The site on this target, a stress-response A/B barrel domain-containing protein from an unclassified Polynucleobacter, posed a mixed chemical problem. A helical stretch and the neighboring loop and strand offered small alanines, a proline and a methionine, interspersed with serines, a glutamine and two arginines. A binder had to cover the nonpolar patches without leaving polar groups buried and unpaired.

Target sequence: MKSTVANVAGYHHVSIYQLLPTALGASRTENTVKLRNWLNQIVANSPEIIGFELIQGNDSSDSANNILMRVVYRNTDGLAKTRSNPEHQKMMAWFSQVSDSKRMNVDYWVSA

Starting nanobody: EVQLVESGGGLVQAGGSLRLSCVASGITVSTSFLAWYRQPPGNERDWVATIYYESTVYADSVKGRFTVSRDNAKNTLYLQMNSLEPEDTATYYCWDYDNEIWGQGTLVTVSS

A model of the two together, with the target as the first chain:
Amino acid sequence: MKSTVANVAGYHHVSIYQLLPTALGASRTENTVKLRNWLNQIVANSPEIIGFELIQGNDSSDSANNILMRVVYRNTDGLAKTRSNPEHQKMMAWFSQVSDSKRMNVDYWVSA
Amino acid sequence: EVQLVESGGGLVQAGGSLRLSCVASGITVSTSFLAWYRQPPGNERDWVATIYYESTVYADSVKGRFTVSRDNAKNTLYLQMNSLEPEDTATYYCWDYDNEIWGQGTLVTVSS
Repeated sequence: MKSTVANVAGYHHVSIYQLLPTALGASRTENTVKLRNWLNQIVANSPEIIGFELIQGNDSSDSANNILMRVVYRNTDGLAKTRSNPEHQKMMAWFSQVSDSKRMNVDYWVSA
Repeated sequence: EVQLVESGGGLVQAGGSLRLSCVASGITVSTSFLAWYRQPPGNERDWVATIYYESTVYADSVKGRFTVSRDNAKNTLYLQMNSLEPEDTATYYCWDYDNEIWGQGTLVTVSS
């Protein structure tokens, strides 16, 4: 099974992380819905983002709680623009309170 | 190894000012995605402000009173706090979004 977003030419920011079982009075499931909705809103309003996927693990172990996020930017200016977006900054502030703070990131180019 | 060390906290009267410092090592402050957070006694951490290159964003509760700046030669992030109120009493932390590293914090107490 192949991810078509992974083949989009551009600058890829890939993250793997988990949300806490409970945070800010909400369950992991509730916070995952909020995360997904907030990310979808940011992506919809961010023309610099040309690819996006959010994939959750699919078994019942702790590894099943891993989330893989891929954001594809046209170029590195797009990353900088996203990080300067106040709505993204608000989401990241919230994210820091609901995640396990063990996020792993990798950035790289995919050529056409 | 990334390290963030906050300082400059103390006791101040309402209406007063303080400047907090966050000295960084292992990252370059001028190009990093950094924030100030605070934790009031007995409460969860609250976002205060974020800086990335020339972009700064403030929480509504501090807008107009607090200013983020940096000194690139000293690799230091600052938080200038003016017109302090008792509600600003908290331990203040700097935060590195990409490495998910907190400092140890510096306590600010604002008396009426």

All structures and binding effects described here were computed, not measured. Numbering runs sequentially along each chain rather than by an antibody scheme. Mutated residues are always the binder's, and the residues they touch are the target's. Each variant was compared with the parent sequence, meaning the best design up to that point.

## Variant 1: CDR2 and CDR3

This variant combined Tyr53 to Phe, Glu54 to Gly, Tyr97 to Arg and Glu100 to Asp. The first two had no steady contacts. Tyr97 lay against target Met92 and hydrogen-bonded through its backbone to Arg103, while Glu100 salt-bridged Arg103 and touched Ser101 and Lys102.

If these mutations were made, the model suggested, binding would probably be compromised. No reliable pose emerged, and the parent stayed. An arginine beside target Arg103 may have been repelled, though no mutation was isolated.

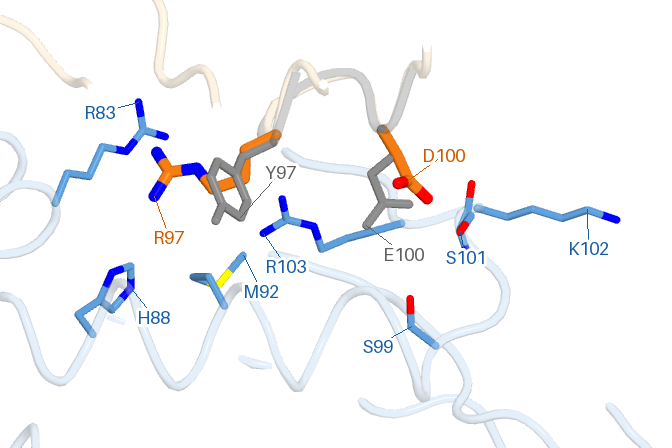
Glu100 to Asp and Tyr97 to Arg, overlaid on the parent pose near target Met92 and Arg103, with old side chains gray, new ones orange and target residues blue. Here and below, any dashes link polar atoms that lie close in one sampled model; a bond that most other predictions lack is treated as absent in the text.

## Variant 2: positions 52 and 100

Tyr52 to Lys came with Glu100 to Asp. The CDR2 tyrosine rested on target Ala80 and Arg83, and the glutamate paired with Arg103.

The modeling suggested that the pair loosened binding, so it was dropped. The complex was too uncertain to read, but lysine plausibly put a positive charge next to Arg83.

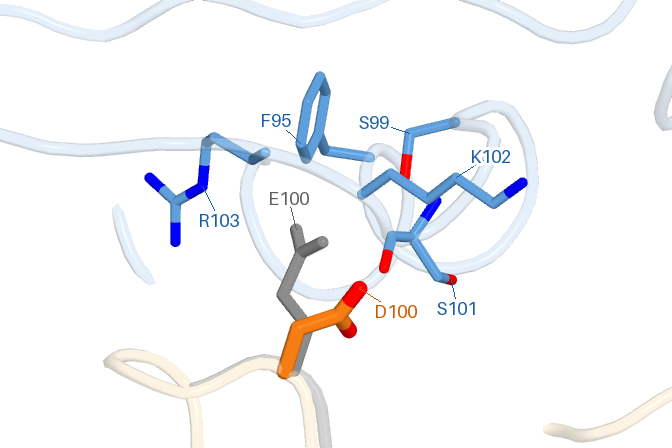
Glu100 to Asp, overlaid on the parent pose near target Ser101, Lys102 and Arg103.

## Variant 3: positions 53 and 100

Tyr53 to Gln, at a position without steady contacts, accompanied Glu100 to Asp, which shortened the acid paired with target Arg103.

Predicted affinity improved, and both mutations entered the parent sequence. Gln53 only grazed Ala80 and Ser84, and Asp100 kept Ser101 but lost the salt bridge. Meanwhile, binder Tyr97 gained packing against Arg83 and Arg103, and framework Trp47 reached Lys90. That extra packing may have compensated. Asp100 alone was therefore unlikely to explain the earlier losses.

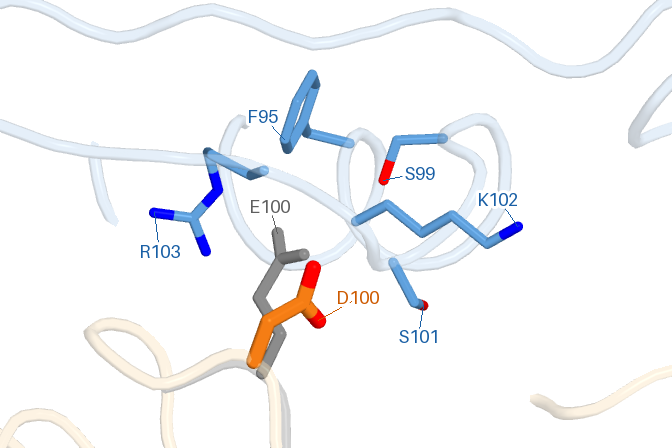
Glu100 to Asp beside target Ser101, Lys102 and Arg103.

## Variant 4: two CDR2 contacts

The mutations were Tyr52 to Asp and Val57 to Tyr. Tyr52 covered target Ala80 and Arg83, while Val57 sat on Pro86 and Gln89.

The predicted grip was far looser than before, with no dependable pose, and neither was kept. Aspartate might have complemented Arg83 in charge but lacked the ring's surface, and Tyr57 may have crowded the helix.

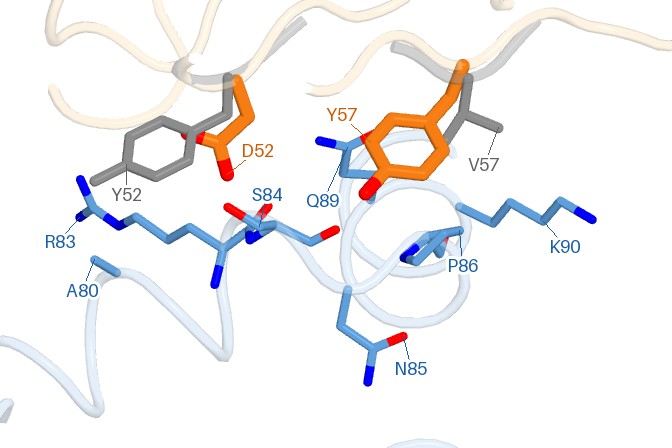
Val57 to Tyr and Tyr52 to Asp, overlaid on the parent pose near target Ala80, Arg83, Pro86 and Gln89.

## Variant 5: positions 53 and 100

Gln53 to Phe and Asp100 to Leu made two polar residues hydrophobic. Gln53 had brushed target Ala80 and Ser84, and Asp100 touched Ser101.

With these mutations, binding would probably be badly compromised, and they were discarded. The model could not place the binder confidently. Leucine probably suited the polar loop poorly, though Phe53 could also have contributed.

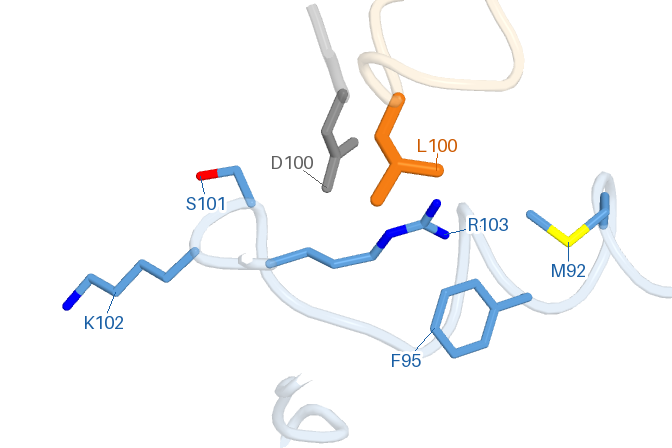
Asp100 to Leu near target Ser101, Lys102 and Arg103.

## Variant 6: all three CDRs

This variant carried Phe33 to Trp, Val57 to Thr, Tyr97 to Gly and Asp98 to Glu. Phe33 nestled among target Arg83, His88, Gln89 and Met92, and Val57 touched Pro86 and Gln89. Tyr97 contacted Arg83, Met92 and Arg103, while Asp98 salt-bridged Arg83 and bonded through its backbone to Asn105.

The modeled complex suggested tighter binding, and all four were carried forward. The pose shifted. Trp33 kept most of the packing and added hydrogen bonds to Gln89 and the Arg83 backbone, while Thr57 bonded to the Ser84 backbone. Gly97 retained only the backbone bond to Arg103. Glu98 held the salt bridge and added bonds to Arg103 and Asn105. In the binder framework, Trp47 moved onto Pro86 and Gln89, and Tyr37 lost its bond to Ser96 but gained one to the Gln89 backbone.

Tryptophan and threonine both offer a hydrogen-bond donor on an otherwise nonpolar side chain, which plausibly suited this mixed surface. No single mutation could be credited.

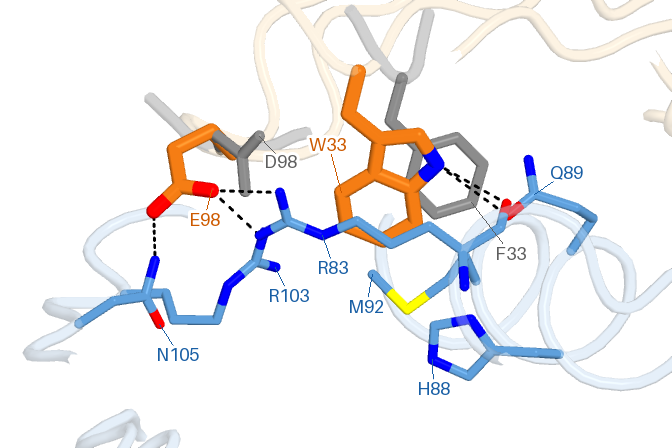
Phe33 to Trp and Asp98 to Glu among target Arg83, His88, Gln89, Met92 and Asn105.

## Variant 7: CDR1 and CDR2

Trp33 to Tyr, Thr50 to Tyr, Tyr52 to Gln and Gln53 to Trp came together. Trp33 and Thr50 both hydrogen-bonded to target Gln89, Tyr52 packed against and now bonded to Arg83, and Gln53 skimmed Ala80.

Predicted affinity declined sharply, and the parent stood. No credible pose was found, perhaps because both Gln89 partners and the ring over Arg83 changed at once.

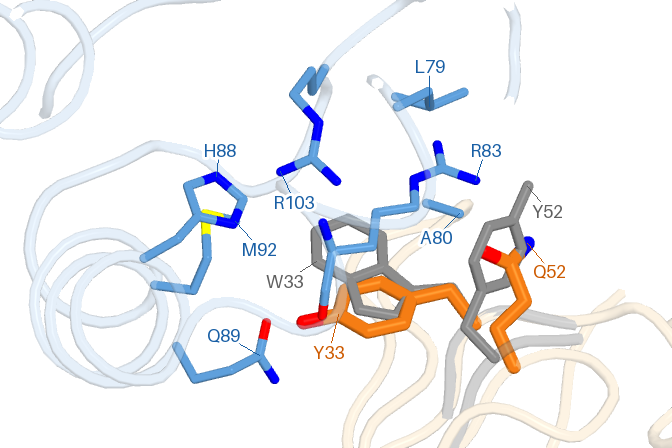
Trp33 to Tyr and Tyr52 to Gln, overlaid on the parent pose near target Ala80, Arg83 and Gln89.

## Variant 8: positions 35 and 52

Ala35 to Ser altered a marginal contact with target Gln89, and Tyr52 to Arg replaced the ring on Ala80 and Arg83.

The modeled grip was much looser, the placement was uncertain, and the pair was dropped. As with lysine, repulsion from Arg83 and the missing ring were plausible causes.

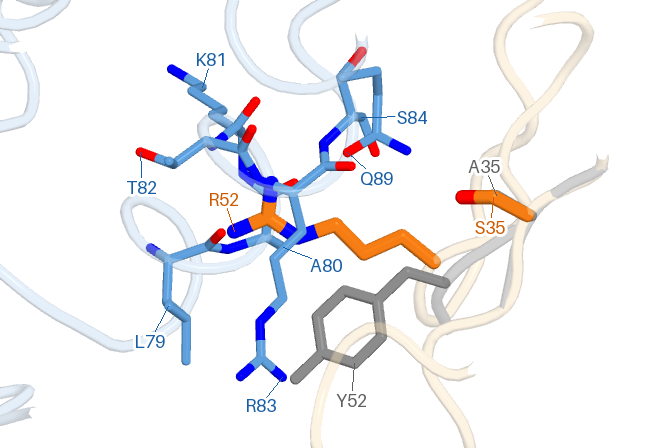
Tyr52 to Arg and Ala35 to Ser, overlaid on the parent pose near target Ala80, Arg83 and Gln89.

## Variant 9: positions 52, 57 and 95

Here the mutations were Tyr52 to Met, Thr57 to Trp and Trp95 to Phe. The old residues contacted target Ala80 and Arg83, Ser84, and Met92, respectively.

If they were made, predicted binding would suffer severely, so none was retained. Without a trustworthy pose the cause was unclear, but Trp57 may have been too bulky beside Ser84, and the other two reduced aromatic surface.

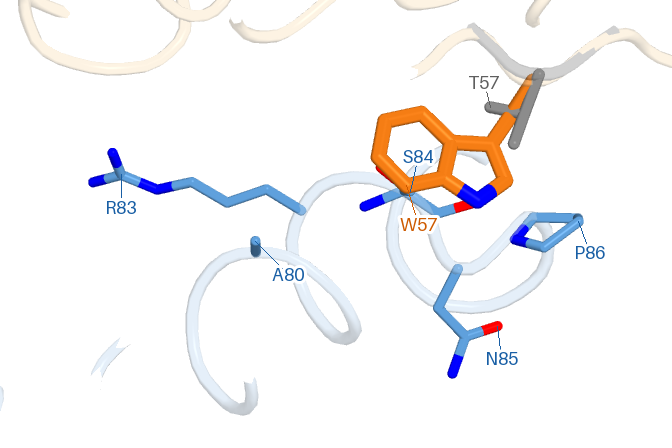
Thr57 to Trp, overlaid on the parent pose near target Ser84, Asn85 and Pro86.

## Variant 10: positions 35, 52 and 57

Ala35 to Phe, Tyr52 to Phe and Thr57 to Ser were combined. Ala35 had barely reached target Gln89, Tyr52 lay on Ala80 and Arg83, and Thr57 bonded to Ser84.

The modeled complex suggested essentially unchanged binding, and the parent was kept. Phe52 preserved the packing without the hydrogen bond, Phe35 reached Met92, and Ser57 bonded to Gln89 instead. Binder Trp33 lost its bond to the Arg83 backbone, while Tyr37 regained Ser96. The ring at 52 seemed to matter more than its hydroxyl, although gains elsewhere could have masked a cost.

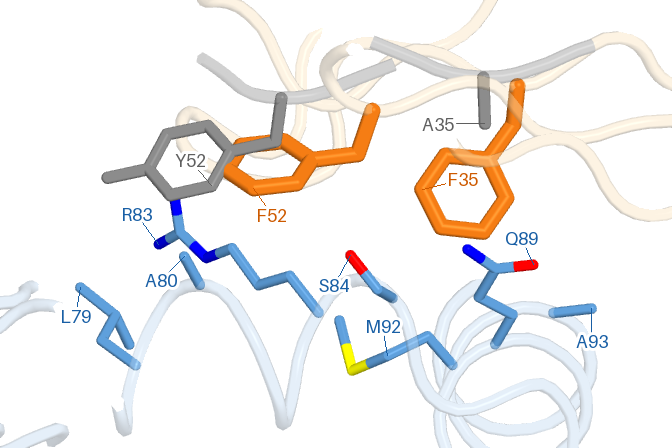
Tyr52 to Phe and Ala35 to Phe near target Ala80, Arg83, Gln89 and Met92.

## Variant 11: positions 52 and 98

Tyr52 to Gln and Glu98 to Tyr changed two partners of target Arg83, one packed against it and one salt-bridged to it.

Computed affinity fell steeply, no convincing pose remained, and both were rejected. The arginine had probably lost its cover and its countercharge together.

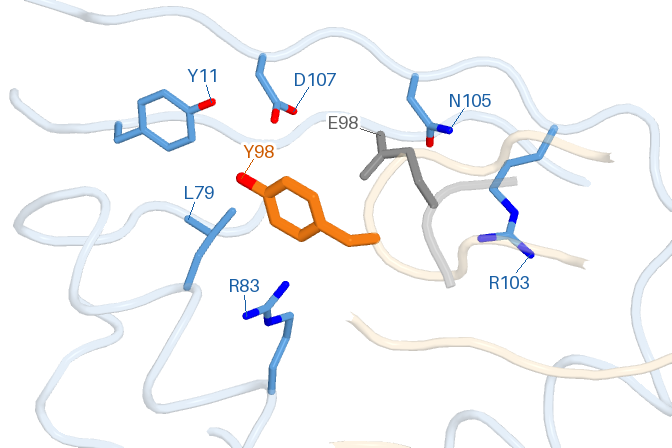
Glu98 to Tyr near target Arg83, Arg103 and Asn105.

## Variant 12: positions 33, 50 and 98

This variant had Trp33 to His, Thr50 to Trp and Glu98 to Asn. The first two had bonded to target Gln89, and Glu98 paired with Arg83.

The predicted grip was far looser, leaving the parent in place. The pose was unresolved, but a smaller ring at 33, crowding at 50 or the missing charge could each have been responsible.

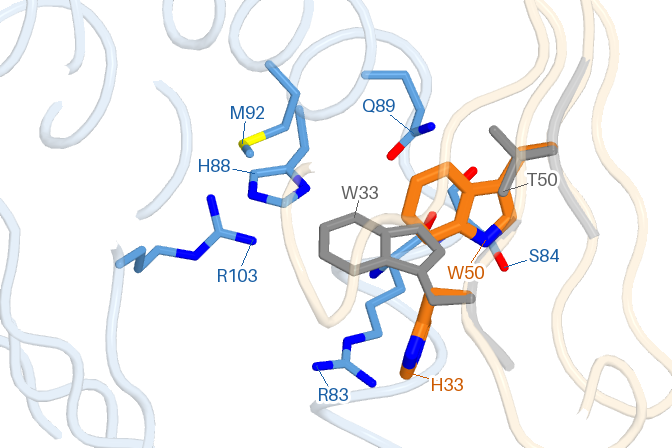
Trp33 to His and Thr50 to Trp, overlaid on the parent pose near target His88, Gln89 and Met92.

## Variant 13: positions 33, 53, 98 and 100

Trp33 to Phe, Gln53 to Pro, Glu98 to Asp and Asp100 to Asn were made together. Trp33 and Glu98 both engaged target Arg83, Gln53 grazed Ala80, and Asp100 now touched Ser96.

With this set, binding would probably be heavily compromised, and it was abandoned. No pose was reliable. Phe33 and Asp98 had both featured in earlier parents, so suspicion fell on proline distorting CDR2, the lost charge at 100, or the shifted pose needing tryptophan's hydrogen bonds.

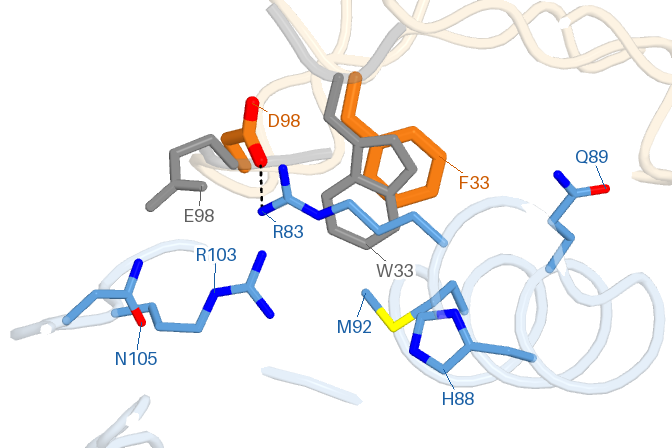
Trp33 to Phe and Glu98 to Asp near target Arg83, Gln89, Met92 and Asn105.

## Variant 14: two CDR3 positions

Gly97 to Asp accompanied Asp100 to Gly. The glycine's backbone bonded to target Arg103, and the aspartate rested on Ser96.

The modeling pointed to much looser binding, with no settled pose, so the parent stayed. Swapping the acid and the glycine may have reshaped CDR3, even though its net charge was unchanged.

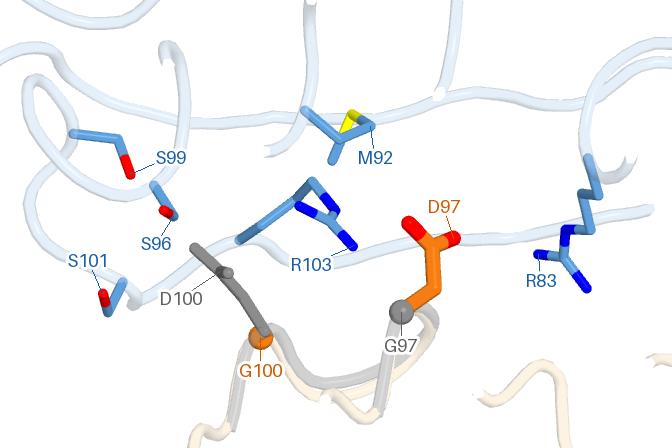
Asp100 to Gly and Gly97 to Asp, overlaid on the parent pose near target Ser96, Ser101 and Arg103.

## Variant 15: positions 52 and 98

The mutations were Tyr52 to Val and Glu98 to Pro. Both old residues contacted target Arg83, and the Glu98 backbone also bonded to Arg103 and Asn105.

Predicted affinity dropped greatly, and neither was kept. The complex could not be modeled with confidence. Proline lacks both the charge and a backbone NH, and valine probably covered too little of Arg83.

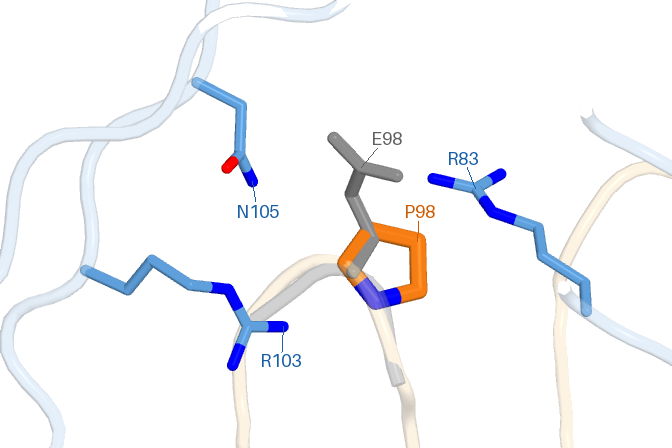
Glu98 to Pro, overlaid on the parent pose near target Arg83, Arg103 and Asn105.

## Variant 16: positions 32, 56 and 98

Ser32 to Ala and Thr56 to Pro changed residues with no steady target contact. Glu98 to Asp shortened the acid that engaged target Arg83, Arg103 and Asn105.

The predicted grip was tighter than before, and this became the parent sequence. Ala32 and Pro56 made no steady contacts either, Asp98 kept only the Arg83 salt bridge, and binder Ser55 lost a bond to Ser84. The contacts did not explain the gain, though proline might have stiffened CDR2 usefully.

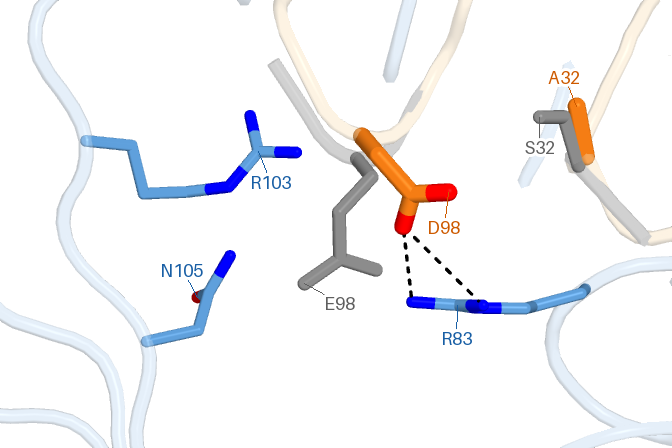
Glu98 to Asp and Ser32 to Ala, with target Arg83, Arg103 and Asn105.

## Variant 17: positions 35, 57 and 97

Ala35 to Gln, Thr57 to Asn and Gly97 to Trp were combined. Ala35 lightly touched target Gln89, Thr57 bonded to Ser84, and the Gly97 backbone bonded to Arg103.

If these were made, binding would probably be greatly weakened, and they were not adopted. No clear pose emerged. Tyrosine had fitted at 97 earlier, so any crowding there would have been specific to tryptophan or to the shifted pose.

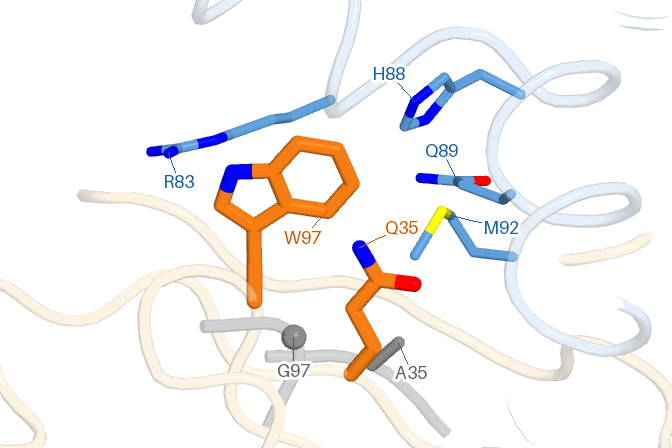
Gly97 to Trp and Ala35 to Gln near target Arg83, His88, Gln89 and Met92.

## The resulting design

Variant 16 was the best overall, with a confidently modeled interface and predicted binding far better than the start. It carried Ser32 to Ala, Phe33 to Trp, Tyr53 to Gln, Thr56 to Pro, Val57 to Thr, Tyr97 to Gly and Glu100 to Asp, with position 98 back at its original aspartate.

Final sequence: EVQLVESGGGLVQAGGSLRLSCVASGITVSTAWLAWYRQPPGNERDWVATIYQESPTYADSVKGRFTVSRDNAKNTLYLQMNSLEPEDTATYYCWDGDNDIWGQGTLVTVSS

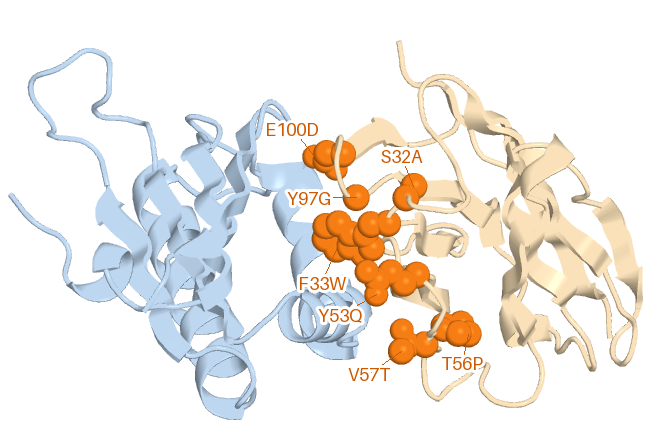
The final complex, with the target pale blue, the binder pale orange and side chains that differ from the start as orange spheres.

Although mutations were never tested singly, the predictions favored surrounding target Arg83 with tryptophan at binder position 33, an aromatic ring at 52 and either acid at 98. Target Gln89 took hydrogen bonds from binder Trp33, Tyr37 and Thr50, with Trp47 packed alongside, while Trp33 and Trp95 covered Met92. A small hydroxyl-bearing residue suited position 57, near target Ser84. In CDR3, glycine sufficed at 97 for the backbone bond to Arg103, and Asp100 hydrogen-bonded to the target's Ser96 and Ser101.

The predictions disfavored variants with a nonaromatic residue at 52, large rings at 50 or 57, no acid at 98 or 100, or new positive charges beside the target's arginines.